Scientist: The target is a FabA/FabZ beta-hydroxyacyl-(acyl-carrier-protein) dehydratase from Cytophagales: MLKDKLYTLNTLEKTEEGAYKALVLLDSSSPIFNGHFPGQPVLPGVCLLEMVKEILGQIRKKPCRLMSAAHMKFLKVVDPRAEPALLFEISLVESEAELKIVASSYLGDGSVNFKLKANFAC

The starting binder is a nanobody, numbered sequentially: EVQLVESGGGLVQAGDSLRLSCTASGRALGRLAMAWFRQAPGKEREFVSVIRLSDGRTDYADSVRGRFSISADSAKNTVYLQMNSLKPEDTAVYYCAVQALEYDEDRGRIVLRNHWGQGTQVTVSS

In silico complex, binder last:
């Protein structure tokens, strides 16, 4: 569980059916950054995936599990001191027992740092 | 149109203190964090300190930890950098930055934006 240890979920907003925005505030002092890397903190890509999973859990009001990932792209290295906030946009479609999701996260310089297309079970 | 104005730079001697200020103006849905960066001659811009405006959490580069202190006055939309025990290696142009949540009329949606000031010179002589 990374929520309230690596990041704070500042807002979570449904923008239309199956579409959500989440504003995430990174904690650059988190011990996770000591291992990634001394003097130059970098948000690990695995943490971005975990954030999406935890946000989906808030949306569904229960824990989610990654079932498969069609695409997972780490497009830009994130220094949490230079980019203390991330804006996630998440689209989801419920199909039988799974959620098909498309997610992107955005930095304040206008770039996309992470893209995900995946199925979760919640 | 968020604008940042830095002030408080100058020429001081090693061991002296100096206080920088940065005032934000213009409209935003919310200012999320304010930070200081610096750029010494011939070097890349480097992180100095950040304050998260929602809860006041701070962080510092290792080279300044224990000597510099960041604080904010939300009523004045101003962030300060108190710089104590200054060294010649602290000589740089200091830039204020803000990360804000804004409405982008061209895109018709809310976006995250970084804004930078023009900088203020700090020179520390030995």
């Amino acid at each position: 569980m990374l929520k309230d240890k690596l990041y704070t979920l500042n807002t979570l907003e449904k923008t239309e059916e199956g579409a959500y925005k989440a504003l995430v505030l990174l904690d650059s002092s988190s011990p996770i950054f000591n291992g990634h890397f001394p003097g130059q903190p970098v948000l690990p890509g695995v943490c971005l995936l975990e954030m999406v999973k935890e946000i989906l859990g808030q949306i569904r009001k229960k824990p989610c599990r990654l079932m498969s990932a069609a695409h997972m792209k780490f497009l830009k290295v994130v220094d949490p001191r230079a980019e203390p906030a991330l804006l996630f946009e998440i689209s989801l479609v419920e199909s039988e027992a799974e959620l098909k999701i498309v997610a992107s996260s955005y930095l304040g310089d206008g770039s996309v740092n992470f893209k995900l297309k995946a199925n979760f079970a919640c | 149109e968020v604008q940042l104005v830095e002030s408080g730079g100058g020429l001081v001697q090693a061991g002296d203190s100096l206080r920088l200020s940065c005032t934000a103006s213009g409209r935003a849905l919310g200012r999320l964090a304010m930070a200081w960066f610096r750029q010494a001659p011939g070097k890349e811009r480097e992180f100095v300190s950040v304050i998260r405006l929602s809860d006041g959490r701070t962080d510092y580069a290792d080279s300044v930890r224990g000597r510099f202190s960041i604080s904010a006055d939300s009523a004045k939309n101003t962030v300060y950098l108190q710089m104590n025990s200054l060294k010649p290696e602290d000589t740089a142009v200091y830039y204020c930055a803000v990360q804000a949540l804004e409405y982008d009329e061209d895109r018709g949606r809310i976006v995250l934006r970084n804004h930078w000031g023009q900088g203020t010179q700090v020179t520390v002589s030995s």

Where does it sit?

Colleague: On target strands bearing Lys21, Leu23, Leu25 and Ala85 to Glu89, and loops around Asp27, Arg81 to Pro84, and Gly108. Every structure and outcome here is a model's prediction, not a measurement.

Scientist: Take A100G/N114E in CDR3. Ala100 has no steady contact, while Asn114 hydrogen-bonds to the target's Glu83 and Gly108 backbone. What happens to binding?

Colleague: Predicted binding drops sharply, with no reliable pose. Glutamate may be repelled by the target's Glu83 and Asp109, and glycine may loosen the loop, but their effects can't be separated.

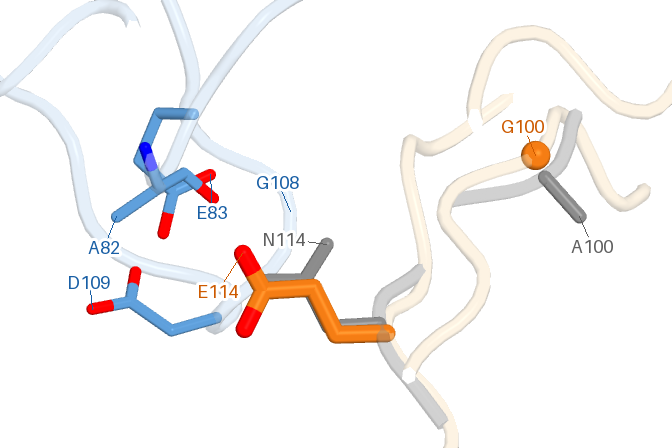
A100G/N114E overlaid on the earlier pose near target Glu83 and Asp109, with old side chains gray, new ones orange and target residues blue. These views use one predicted model apiece and draw its polar contacts as dashes; a bond that most other predictions lack is treated as absent in the text.

Scientist: Leu112 in CDR3 rests against the target's Ala85, Leu86 and Gly108. Does L112Y make the binder stick better?

Colleague: No, predicted binding is far worse, and the model can't place the binder with confidence. Tyrosine is probably too bulky for this hydrophobic spot.

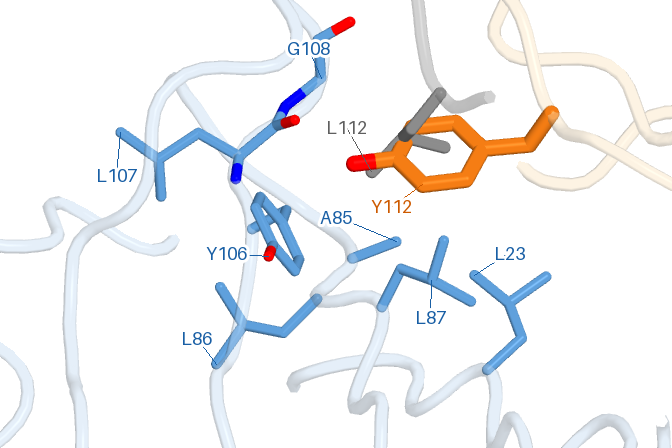
L112Y beside target Ala85, Leu86 and Gly108.

Scientist: Val50 in CDR2 only grazes the target's Ser28 and Arg81. Does V50R reduce binding?

Colleague: Yes, greatly, in the prediction. No clear pose emerges, perhaps because a long, positive side chain would crowd the target's Arg81 and repel it.

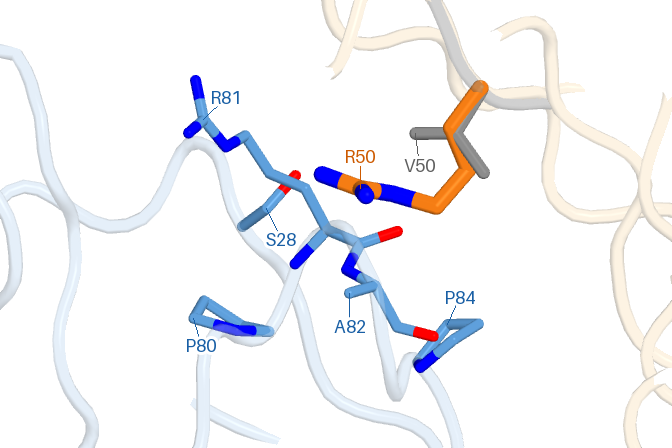
V50R overlaid on the earlier pose near target Ser28 and Arg81.

Scientist: In CDR3, Val111 brushes the target's Leu87, and Arg113 its Gly108. Does V111R/R113Y gain or lose affinity?

Colleague: It loses much of its predicted affinity, and the pose becomes uncertain. Such light contacts don't explain that, though either swap might disturb the loop around the binder's Leu112.

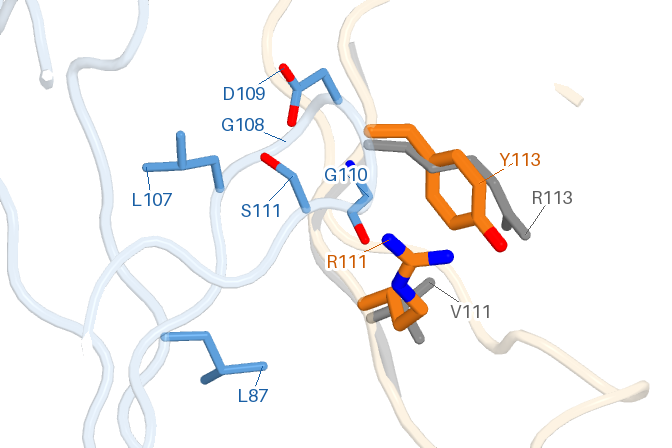
V111R/R113Y overlaid on the earlier pose near target Leu87 and Gly108.

Scientist: Would R52F/L112D make it better? Arg52 in CDR2 lies against the target's Leu25 and hydrogen-bonds to its Leu26 backbone, while Leu112 covers the Ala85 patch.

Colleague: Probably not; it looks far worse, with no dependable pose. Burying aspartate among hydrophobic residues should be costly, though this pair doesn't isolate that.

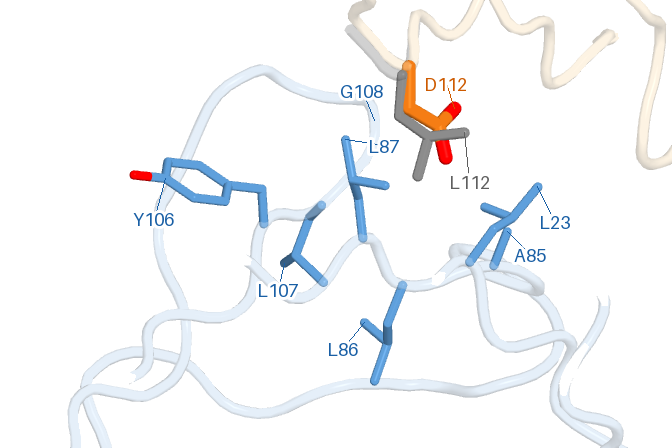
L112D overlaid on the earlier pose near target Ala85, Leu86 and Leu87.

Scientist: And with R52F alone, at that contact with the target's Leu25 and Leu26?

Colleague: Predicted binding falls steeply and the pose is unresolved, so this swap is damaging by itself. Phenylalanine can't donate a side-chain hydrogen bond, which may matter here.

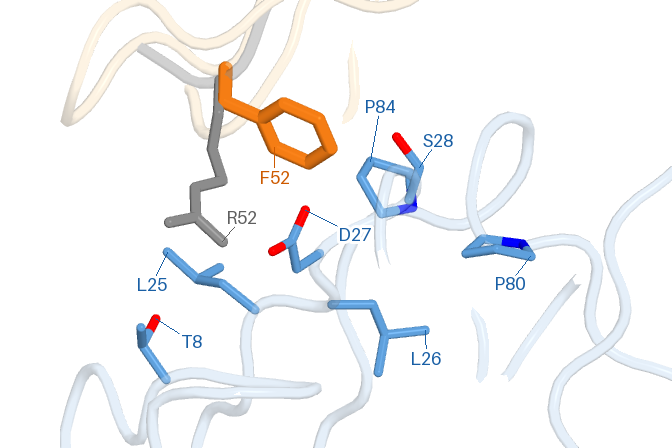
R52F beside target Leu25 and Leu26.

Scientist: Ile110 in CDR3 makes a backbone hydrogen bond to the target's Lys21. Does I110F help it stick?

Colleague: No, modelled binding is worse, with no trustworthy pose. Phenylalanine has the same backbone, so I suspect its ring fits poorly.

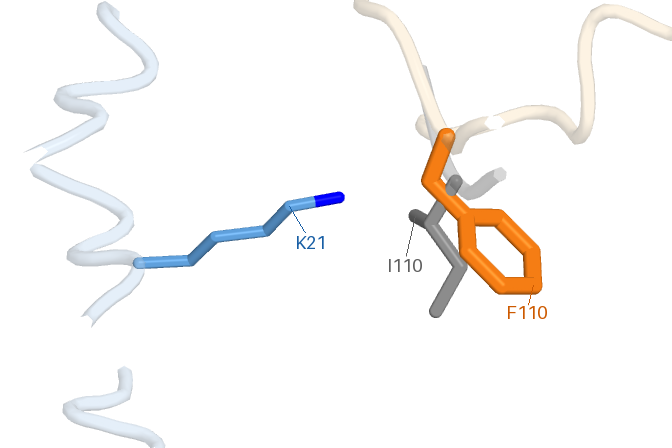
I110F beside target Lys21.

Scientist: Asp59 in CDR2 hydrogen-bonds to the target's Ser28, and Val111 skims its Leu87. Does D59W/V111I weaken binding?

Colleague: Yes, the prediction is much weaker and the placement unclear. Putting tryptophan at a small polar contact is the likelier cause, but isoleucine may contribute.

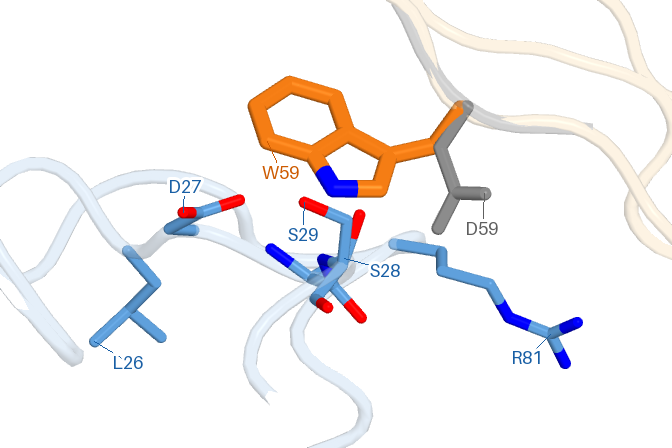
D59W overlaid on the earlier pose near target Ser28 and Arg81.

Scientist: Does Q99Y/N114R gain or lose affinity? Both CDR3 residues hydrogen-bond to the target's Glu83. Gln99 also contacts its Pro84 and Ala85, and Asn114 its Gly108.

Colleague: It gains a great deal of predicted affinity and becomes the baseline. Tyr99 lies against the target's Pro84 and hydrogen-bonds to its Ala82 backbone. Arg114 forms a salt bridge with the target's Glu83 and keeps the backbone bond to Gly108. A ring against proline and a positive charge beside an acidic loop could both help.

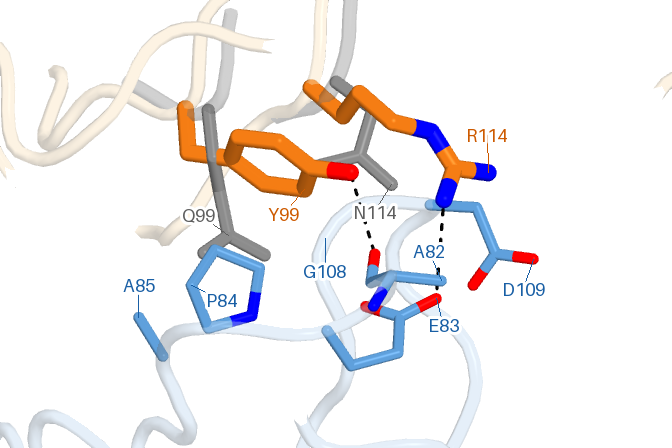
Q99Y/N114R beside target Ala82, Glu83, Pro84 and Gly108.

Scientist: Would D59E/R109H improve on that? Asp59 contacts the target's Ser28 and Arg81. Arg109 in CDR3 pairs with its Glu89 but sits near its positive Lys21.

Colleague: Probably not; it looks far worse, and no pose is convincing. Glutamate may overshoot the target's Ser28, or histidine may give up the salt bridge without compensation.

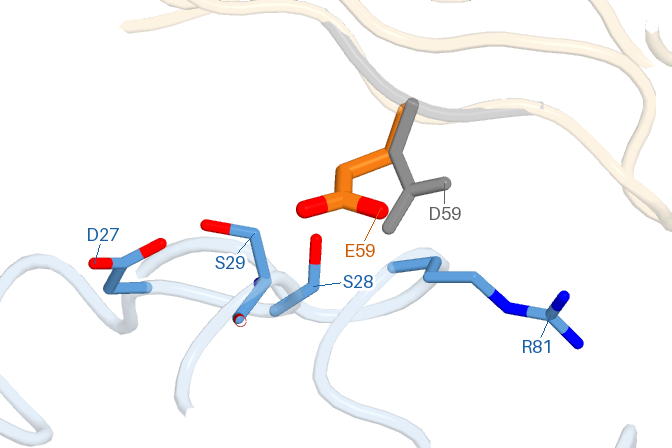
D59E overlaid on the earlier pose near target Ser28 and Arg81.

Scientist: Gly30 in CDR1 has no steady contact. What does G30S do?

Colleague: Predicted binding increases, making this the baseline. The contacts don't explain it: Ser30 makes no lasting one either, and the binder's Leu32 loses its packing against the target's Leu25. Serine might stiffen the loop.

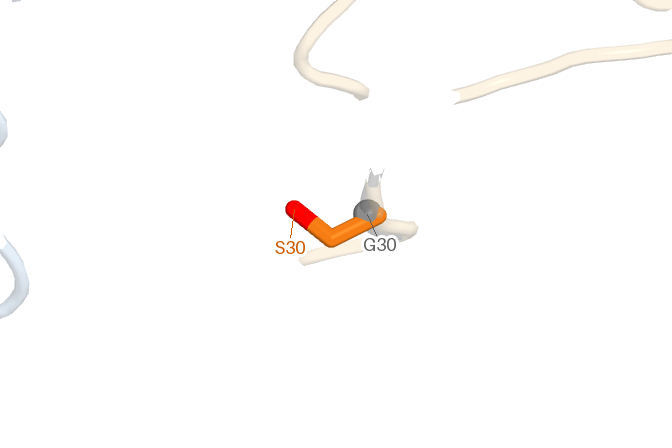
G30S, with no target residue close enough to draw.

Scientist: Arg114 now forms salt bridges with the target's Glu83 and Asp109, besides contacting its Gly108. Does R114L make it stick better?

Colleague: No, predicted binding is far worse. Leucine keeps the backbone bond and packing with the target's Gly108 but loses both salt bridges, suggesting that the positive charge matters.

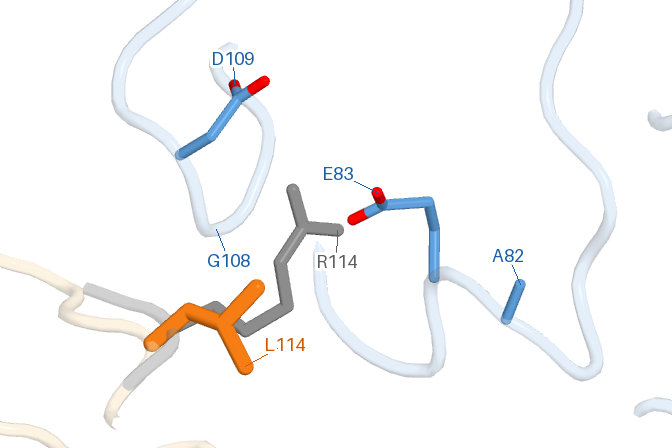
R114L beside target Glu83, Gly108 and Asp109.

Scientist: Leu112 currently touches the target's Ala85, Leu86, Leu87 and Gly108. Does L112I reduce binding?

Colleague: Yes, sharply, according to the model. Isoleucine keeps those contacts and even adds the target's Leu23, while the binder's Arg114 loses its bridge to Asp109. With tyrosine also faring badly, I infer that this spot is selective about shape.

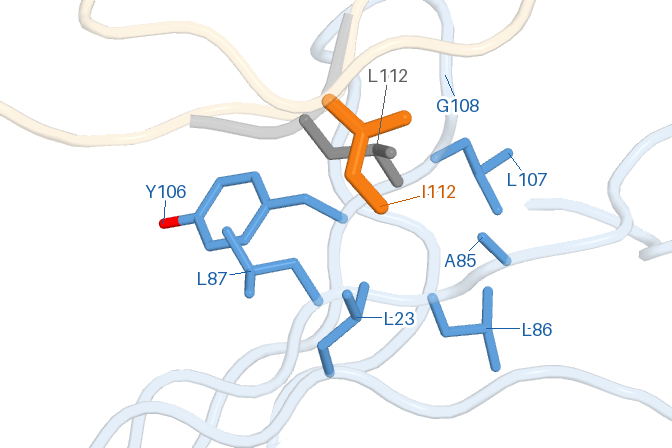
L112I beside target Leu23, Ala85, Leu86 and Leu87.

Scientist: Tyr99 rests on the target's Pro84 and bonds to its Ala82 backbone. Is Y99F a gain or a loss?

Colleague: A predicted gain, and the new baseline. Phe99 stays on the target's Pro84 and reaches its Gly108, and the binder's Leu112 picks up the target's Leu107. The hydrogen bond goes, as does Arg114's bridge to the target's Asp109, so ring packing seems to matter more than either.

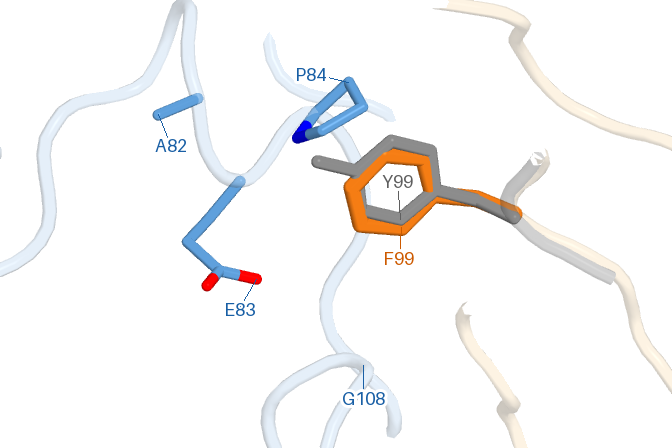
Y99F beside target Ala82, Pro84 and Gly108.

Scientist: Arg109's remaining interaction is its closeness to the target's like-charged Lys21. Would R109T be better?

Colleague: Probably, yes; the prediction improves, and it becomes the baseline. Thr109 packs against the target's Lys21, and the binder's Ile110 now packs against both that lysine and Glu13. Removing the repulsion plausibly lets the loop settle.

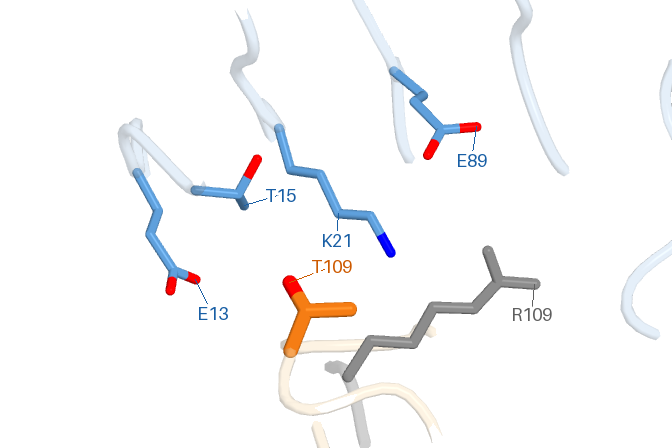
R109T beside target Glu13, Lys21 and Glu89.

Scientist: What happens with R52Y/R114S? Arg52 lies on the target's Leu25, and Arg114 again bridges its Glu83 and Asp109.

Colleague: Predicted binding decreases sharply. Tyr52 contacts the target's Leu25, Leu26 and Pro84 and bonds to the Leu26 backbone. Ser114 holds on to the target's Gly108 but makes no salt bridge. Given R114L, I suspect the lost charge, though tyrosine may share the blame.

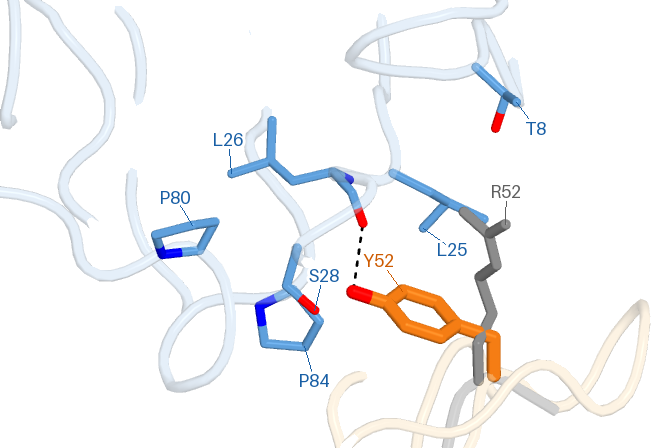
R52Y beside target Leu25, Leu26 and Pro84.

Scientist: Arg113 only brushes the target's Gly108. Does R113D make the binder stick better?

Colleague: No, predicted binding stays roughly where it was, and the baseline stands. Aspartate makes equally little contact, so charge here probably matters little. The binder's Thr109 gains a hydrogen bond to the target's Glu13, without evident benefit.

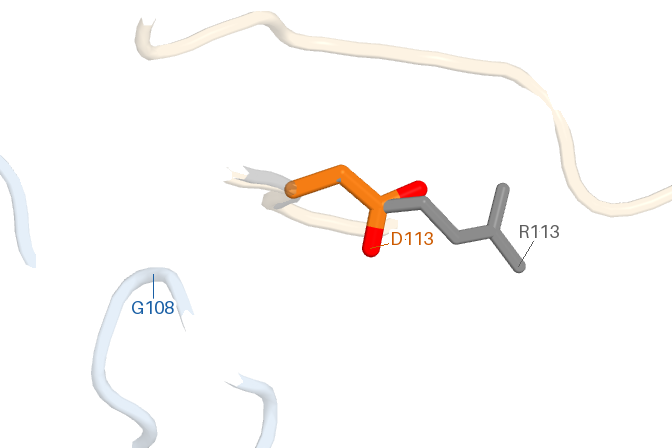
R113D beside target Gly108.

Scientist: Which design comes out best overall?

Colleague: The one carrying G30S/Q99F/R109T/N114R, predicted to bind far better than the start, with a confidently modelled interface: EVQLVESGGGLVQAGDSLRLSCTASGRALSRLAMAWFRQAPGKEREFVSVIRLSDGRTDYADSVRGRFSISADSAKNTVYLQMNSLKPEDTAVYYCAVFALEYDEDRGTIVLRRHWGQGTQVTVSS

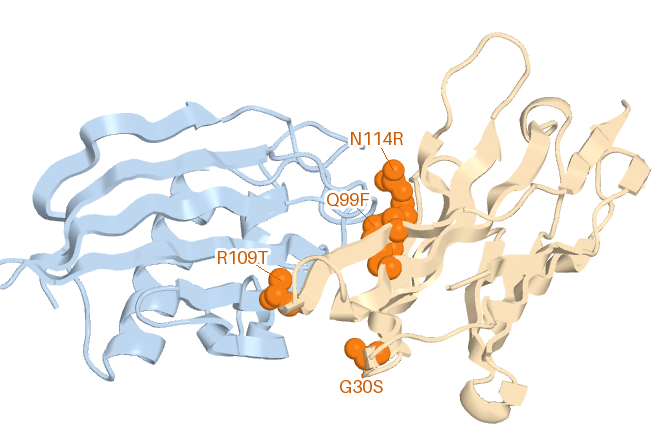
The final complex, with the target pale blue, the binder pale orange and side chains that differ from the start as orange spheres.

Scientist: So what does this target want from a binder?

Colleague: In CDR3, the predictions favor phenylalanine at 99 against the target's Pro84, leucine at 112 on its Ala85 to Leu87 patch, and arginine at 114 facing its Glu83 and Asp109. Beside the target's Lys21, they favor small, neutral threonine at 109 and isoleucine at 110. Serine at 30 helps for unclear reasons.

In CDR2, they favor keeping Val50 near the target's Arg81, Arg52 on its Leu25 and, less certainly, Asp59 at its Ser28. They argue against arginine at 50, phenylalanine at 52 or 110, tyrosine or even isoleucine at 112, and giving up the positive charge at 114.